Interviewer: The target is a putative RNA methylase from Peptostreptococcaceae, possibly a single domain of it.

Target sequence: MITNINSKDNEKLKYTRALLKSKNRNKESKFIIEGYRIVMLALECMANLDYVFINEEFENKKEHVKLLEDLDKKNTKIYKTTNKNFKELVDTENTQGIIGVVSFKKKN

Starting nanobody, numbered sequentially along the chain: DVQLQASGGGSVQAGGSLRLSCVASQNISNILAIGWYRQVPGSQRERVALIFLGAKFYAGSVEGRFTISRDNAKNSIYLQMNNLKPEDSAVYYCRAFDDKDYWGQGTQVTVSS

The predicted pose of the binder on its target:
């Protein structure tokens, strides 16, 4: 199930943007992964993948659609947002149009 | 081609401890996902512990009792298993996974009541 988020002020989008700062990642015990292969790896390795964001173009490739189907089978939340909003979640101009948020266990 | 050799299994009484070791034939320090999985006959393999991009992940049933660790200098992955329960009895497999998927041969852990 893909949930569309178009508002820049949406709480999930704001939360995810805040994770770009390492202070917030450490506080929340989360990190961001970017790209088709890395998100696929997280799913296949059964990392604690909380949710993904995709941009408007991510579904243009067949293998990308397959990954979304696999994420949905595992009940991973999928959020779709505008290209403009998505660019604020990544550090690069040449994004593959997907990021994931992963929860990790605090250092023991 | 990477070969993984798992060892350290055995029989132990409930409440006991075991330490599993997995030695790789080549340098695995750049592999993004390494972990331990277990399988009981008739079931699918389940993740027990994982190091993914430096972060550690555990199955809920083993959290607080098991610890995964990595020694890059020795090309080794470890699983310290404390306070073992009969439900932990299984074949344990180490795995290294990125572009290619490498599995160890498995090591049997048997926990008696």
């Amino acid at each position: 199930m893909i949930t569309n988020i178009n508002s820049k002020d949406n709480e999930k989008l704001k939360y995810t943007r805040a994770l770009l700062k390492s202070k917030n990642r450490n506080k929340e015990s989360k990190f961001i992964i970017e790209g088709y292969r890395i998100v696929m790896l997280a799913l296949e390795c059964m990392a604690n993948l909380d949710y993904v964001f995709i941009n408007e173009e991510f579904e243009n490739k067949k293998e990308h659609v397959k990954l979304l189907e696999d994420l949905d089978k595992k009940n991973t939340k999928i959020y779709k947002t505008t290209n403009k909003n998505f660019k604020e979640l990544v550090d690069t101009e040449n994004t593959q149009g997907i990021i994931g948020v992963v929860s990790f266990k605090k250092k023991n | 081609d990477v070969q993984l050799q798992a060892s350290g299994g055995g029989s132990v009484q409930a409440g006991g401890s075991l330490r599993l070791s997995c030695v790789a034939s080549q340098n695995i320090s750049n592999i993004l996902a390494i972990g331990w999985y277990r399988q009981v006959p008739g079931s699918q393999r389940e993740r027990v512990a994982l190091i993914f991009l430096g972060a550690k992940f555990y199955a809920g049933s083993v959290e607080g009792r098991f610890t995964i660790s990595r020694d890059n200098a020795k090309n080794s992955i470890y699983l310290q298993m404390n306070n073992l329960k009969p439900e932990d009895s299984a074949v344990y497999y180490c795995r290294a996974f990125d572009d290619k998927d490498y599995w160890g041969q498995g090591t049997q852990v048997t926990v008696s009541s």

Designer: Every structure and effect here is predicted, and none rests on a binding measurement.

Interviewer: The first trial is L32→I, in the binder's CDR1. What happens?

Designer: The predicted effect is negative. L32 rests against the target's L41, and with isoleucine the complex cannot be modelled reliably. Isoleucine branches closer to the backbone, so shape may matter here beyond hydrophobicity.

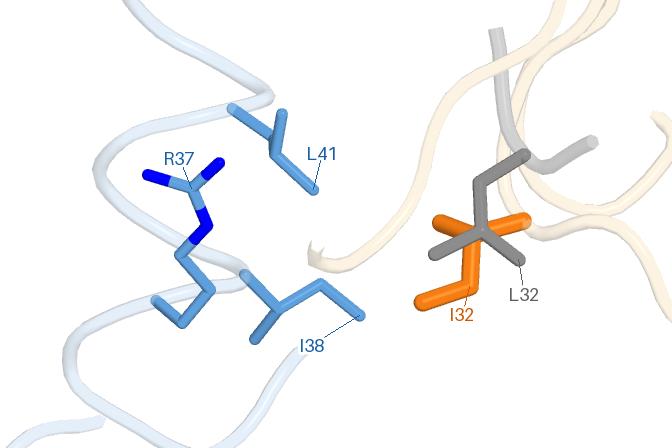
L32→I near target R37, I38 and L41, with the old side chain gray, the new one orange and target residues blue. Here and below, any dashes link polar atoms that lie close in one sampled model; the text follows the consensus of the predictions, so the two can differ.

Interviewer: What about F97→Y, in CDR3?

Designer: That has a positive predicted effect and becomes the running best. Phenylalanine touches the target's E44, while tyrosine also reaches L41 and C45. The ring seems to cover more of that helix, and its hydroxyl may suit the partly polar surface.

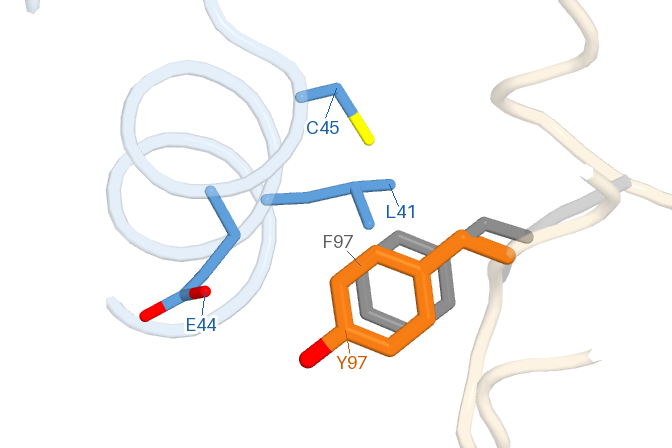
F97→Y with target L41, E44 and C45.

Interviewer: With Y97 in place, how does R95→H fare in the same loop?

Designer: Its predicted effect is negative. R95 donates a hydrogen bond to the backbone of target E44, and the histidine variant has no dependable binding arrangement. The shorter side chain probably cannot span that distance.

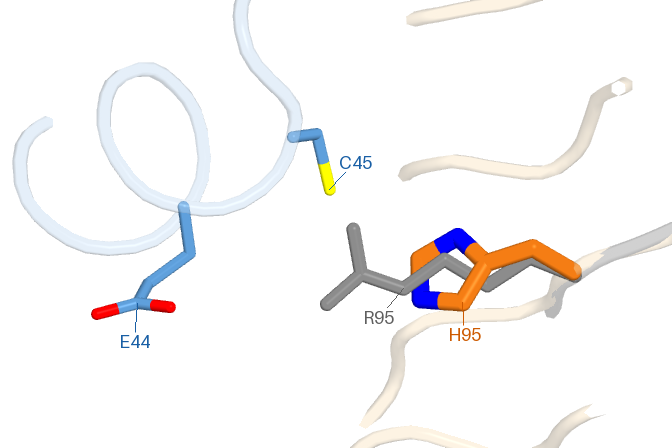
R95→H laid onto the earlier pose, with target E44 and C45.

Interviewer: And A33→W, in CDR1?

Designer: The prediction is strongly negative. Alanine's methyl group sits against the target's C45, whereas tryptophan leaves the binder's placement uncertain. I infer that its double ring has no room there.

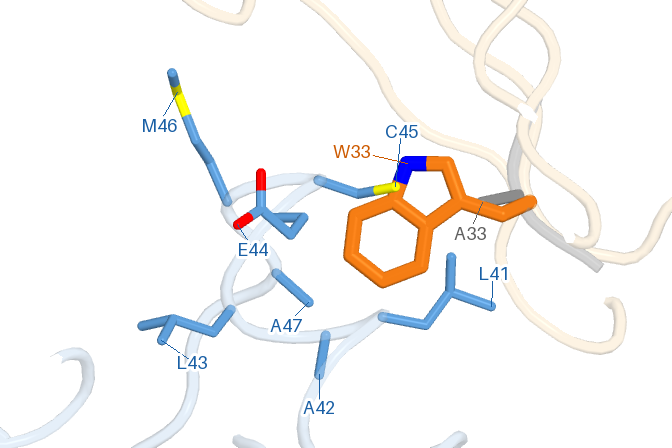
A33→W laid onto the earlier pose, with target residues L41 through A47.

Interviewer: What does A33→V do?

Designer: It too has a large negative predicted effect, with no credible complex. Valine adds just two methyl groups, which suggests that the fit against target C45 is very close.

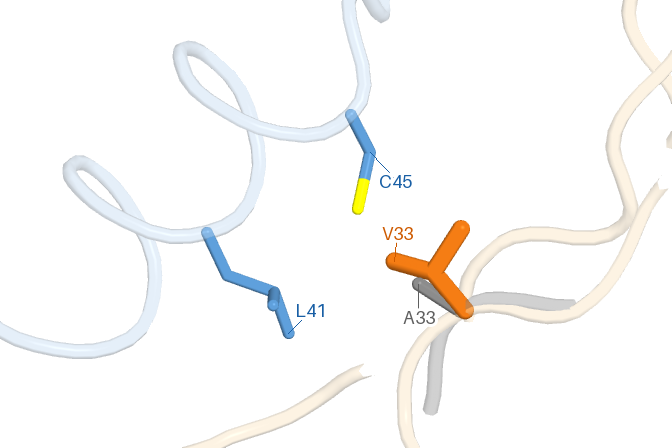
A33→V laid onto the earlier pose, with target L41 and C45.

Interviewer: Back in CDR3, how does Y97→H turn out?

Designer: The effect is predicted to be positive, so H97 enters the running best. Histidine gives up tyrosine's contact with target C45, keeps L41 and E44, and adds a hydrogen bond to E44. Meanwhile the binder's F52 picks up C45. A compact ring able to donate a hydrogen bond seems well matched to this glutamate.

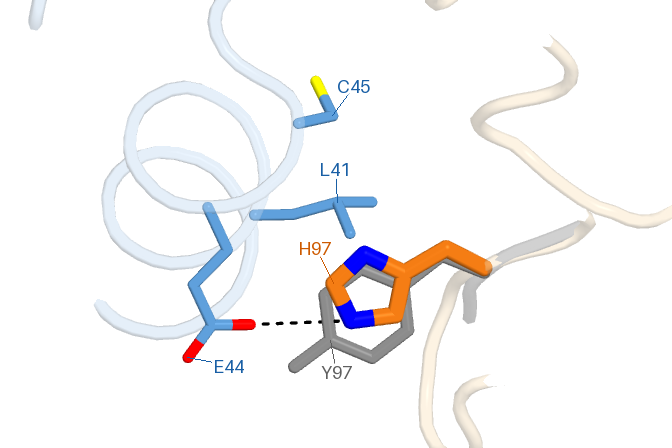
Y97→H with target L41, E44 and C45.

Interviewer: On that design, what comes of A33→Y?

Designer: A strongly negative predicted effect. Alanine's contact with target C45 gives way to a complex that cannot be placed with confidence. All three replacements are larger than alanine, so crowding is the likely common cause.

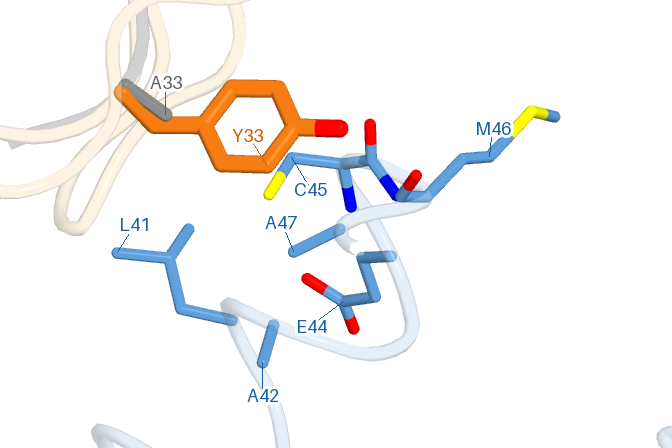
A33→Y laid onto the earlier pose, with target L41, A42 and E44 through A47.

Interviewer: How about L50→F, in CDR2?

Designer: The predicted effect is negative by a wide margin. Leucine touches target C45 and A47, but phenylalanine keeps only C45. The binder's A33 loses C45, and its framework residues Y37 and R47 lose their hydrogen bonds to the backbone of target C45 and M46, respectively. A new salt bridge from binder R95 to target E44 does not compensate. The bulkier ring may wedge the surfaces apart.

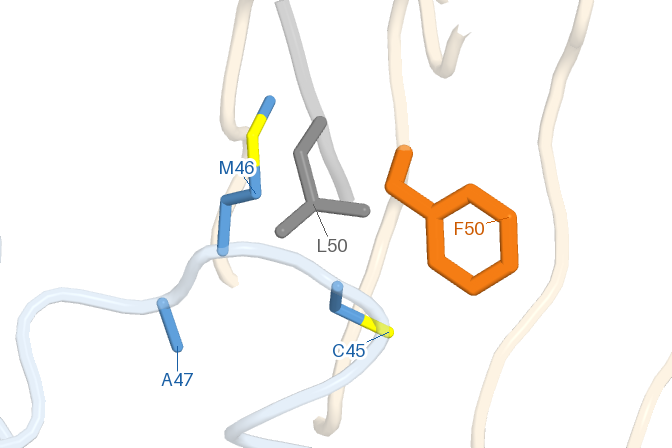
L50→F with target C45, M46 and A47.

Interviewer: What follows from F52→E, also in CDR2?

Designer: This swap is strongly negative in the prediction. F52 lies across the target's L41, A42, C45 and A47, and glutamate yields no trustworthy arrangement. Burying a charge against that nonpolar patch would cost it its surrounding water without offering a partner.

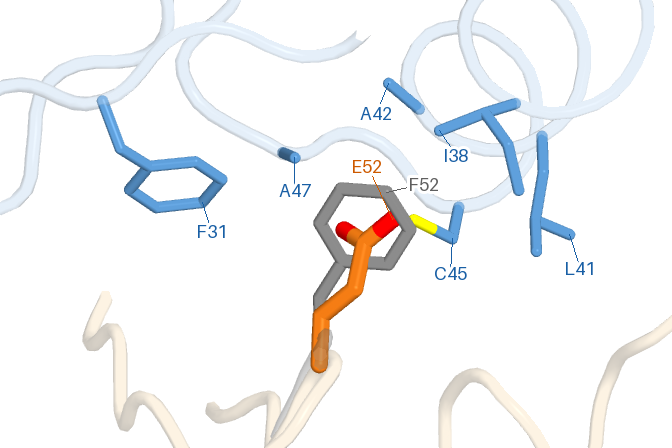
F52→E laid onto the earlier pose, with target F31, I38, L41, A42, C45 and A47.

Interviewer: And A55→V, further along CDR2?

Designer: Here the predicted effect is positive, and V55 joins H97 in the running best. Both alanine and valine touch the target's F31 and F104, but valine probably fills the space beside those rings better. The binder's A33 also gains a contact with target L41.

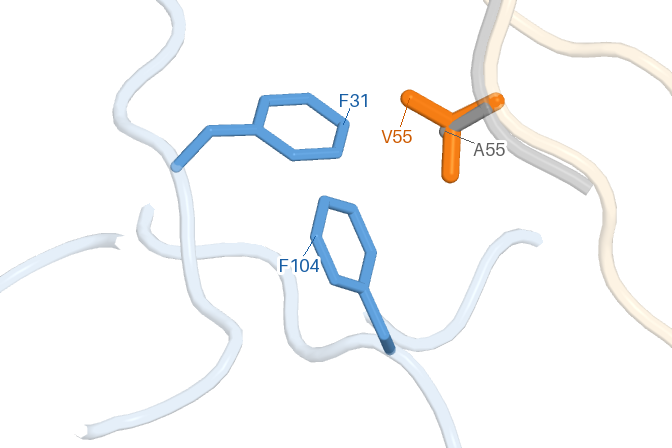
A55→V with target F31 and F104.

Interviewer: What does the nearby swap F57→Y give?

Designer: A large negative effect is predicted. Phenylalanine touches target F31, N48 and V102. Tyrosine keeps N48, gains A47 and hydrogen-bonds to the backbone of S103, but leaves F31 and V102. Binder E63 also forms a salt bridge with target K105. The lost hydrophobic contacts apparently outweigh these polar gains.

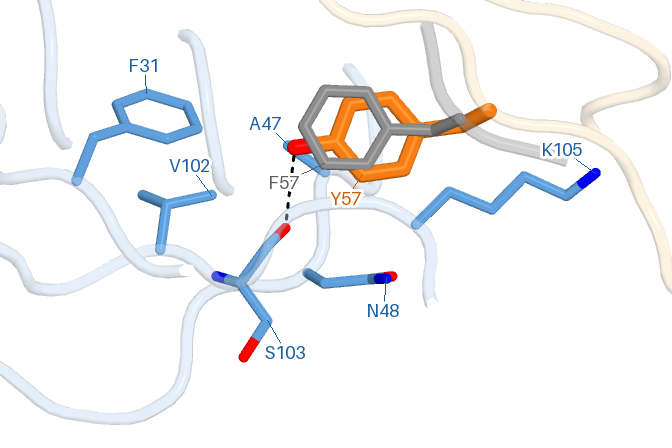
F57→Y with target F31, A47, N48, V102, S103 and K105.

Interviewer: How does D99→Y do, in CDR3?

Designer: It comes out negative in the prediction. Aspartate forms a salt bridge with the target's R37, while tyrosine simply lies against it. Removing a negative charge beside that arginine may be the cost.

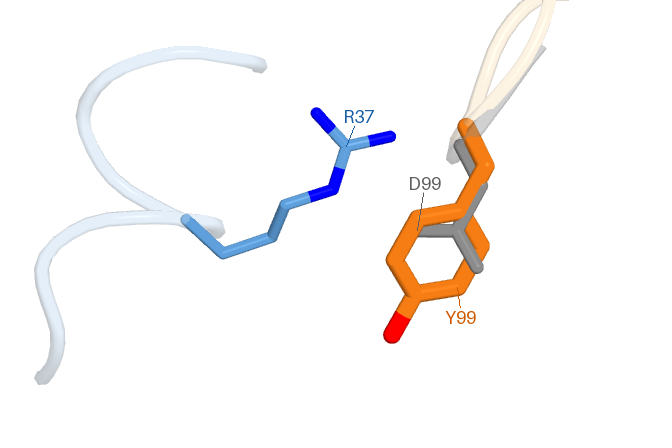
D99→Y with target R37.

Interviewer: And H97→L?

Designer: The predicted effect is strongly negative. Leucine cannot make histidine's hydrogen bond to target E44, and instead touches R37, I38 and L41 as the binder shifts. Binder L32 moves from target L41 to I38, and binder A33 loses both L41 and C45, though binder R47 and L50 gain C45 and L41, respectively. A ring at position 97 may help hold the binder in register along the helix.

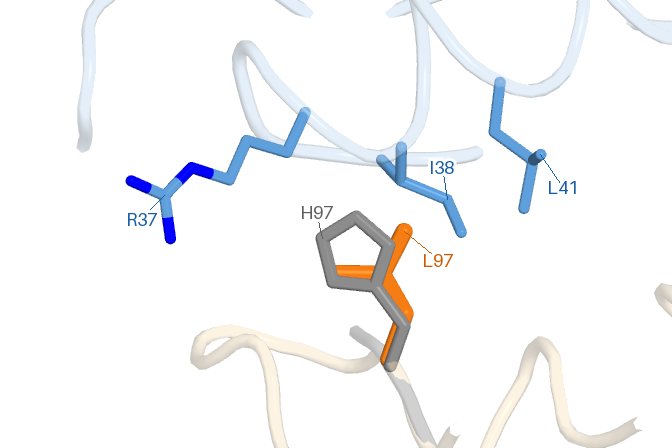
H97→L with target R37, I38 and L41, the old binder laid onto the new pose.

Interviewer: What happens when F52→E is tried on the present running best?

Designer: Again the predicted effect is large and negative. F52 now touches target F31 as well as L41, A42, C45 and A47, and glutamate once more leaves the complex unresolved. The patch appears to need nonpolar cover in both backgrounds.

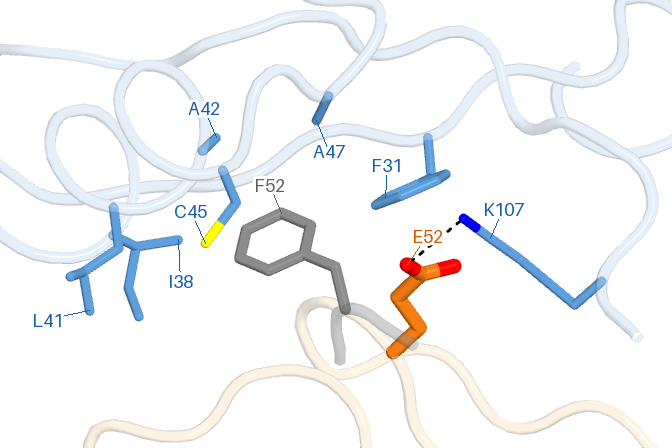
F52→E with target F31, I38, L41, A42, C45, A47 and K107.

Interviewer: What about its CDR2 neighbour, with L53→F?

Designer: That swap has a strongly negative predicted effect. Leucine only grazes target F31, I33 and I38, whereas phenylalanine settles against I38. Binder F52 loses target C45, and binder H97 gains it. These modest changes do not explain so large a drop.

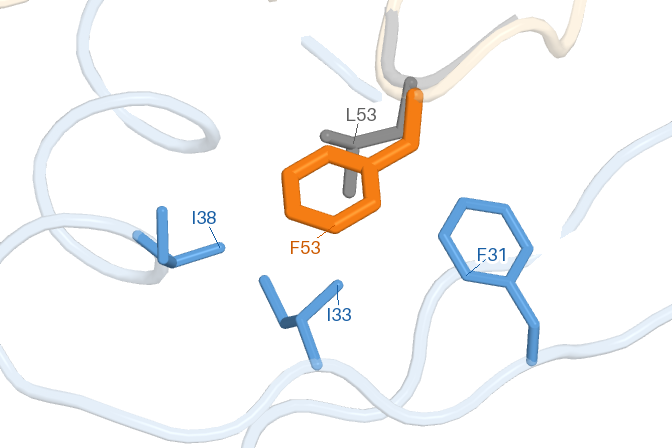
L53→F with target F31, I33 and I38.

Interviewer: How does D99→E compare?

Designer: The predicted effect is about neutral, and D99 stays. Glutamate touches target R37 without forming the salt bridge. Since tyrosine also loses that bridge but fares worse, a nearby negative charge may matter more than the exact pairing.

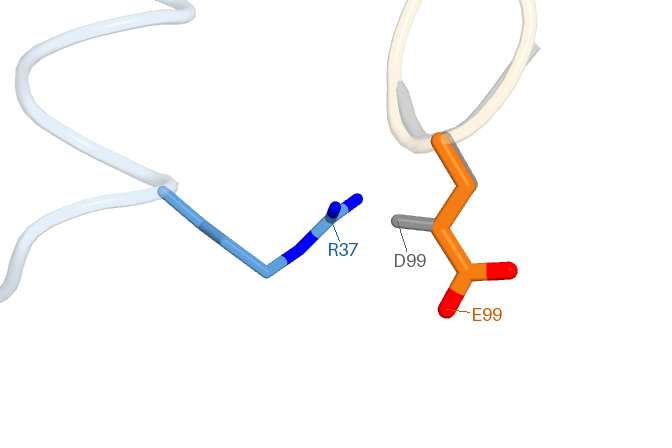
D99→E with target R37.

Interviewer: And V55→M, in CDR2?

Designer: The prediction for it is negative. Methionine touches target F31 and F104 just as valine does, and binder E63 gains a salt bridge to target K105, so the contacts alone give no explanation. Perhaps compact valine fills a space that alanine leaves open and long, flexible methionine fits poorly.

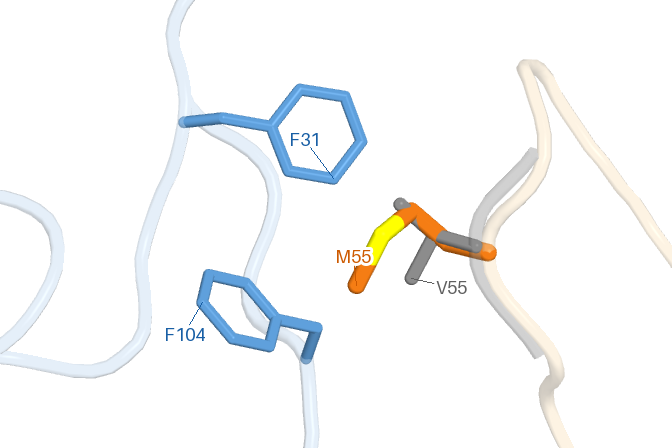
V55→M with target F31 and F104.

Interviewer: Which design is best overall?

Designer: The one carrying A55→V and F97→H, the latter reached by way of tyrosine. It is predicted to be far better than the start, with a confidently modelled interface.

Its sequence is: DVQLQASGGGSVQAGGSLRLSCVASQNISNILAIGWYRQVPGSQRERVALIFLGVKFYAGSVEGRFTISRDNAKNSIYLQMNNLKPEDSAVYYCRAHDDKDYWGQGTQVTVSS

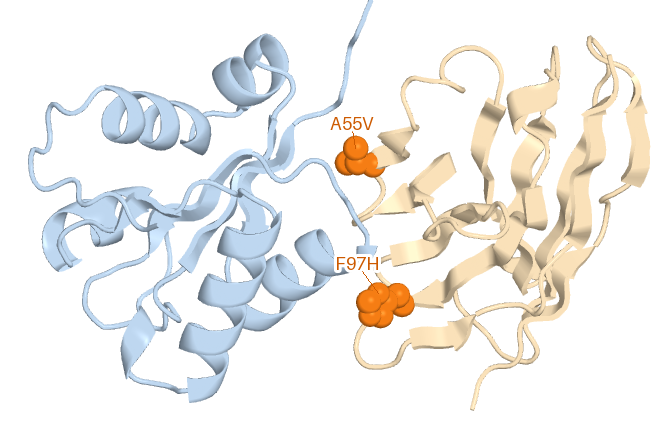
The final complex, with the target pale blue, the binder pale orange and the side chains that differ from the start as orange spheres.

Interviewer: So what does this target want from a binder?

Designer: The predictions favor a close nonpolar fit around target L41, A42, C45 and A47, supplied by leucines at binder positions 32 and 50, a small alanine at 33 and phenylalanine at 52. Beside target F31, they favor valine at 55, which also meets F104, and phenylalanine at 57, which also meets V102.

Around this core, they favor histidine at 97 and arginine at 95 for hydrogen bonds to target E44, and an acidic residue at 99 facing target R37. The binder's framework Y37 and R47 supply hydrogen bonds to the target backbone, though neither is swapped in these trials.

They disfavor extra bulk at binder positions 33, 50 and 53, isoleucine at 32, glutamate at 52, methionine at 55, a hydroxyl on the ring at 57 and leucine at 97. A new hydrogen bond or salt bridge does not appear to pay when it comes with a disturbed hydrophobic fit.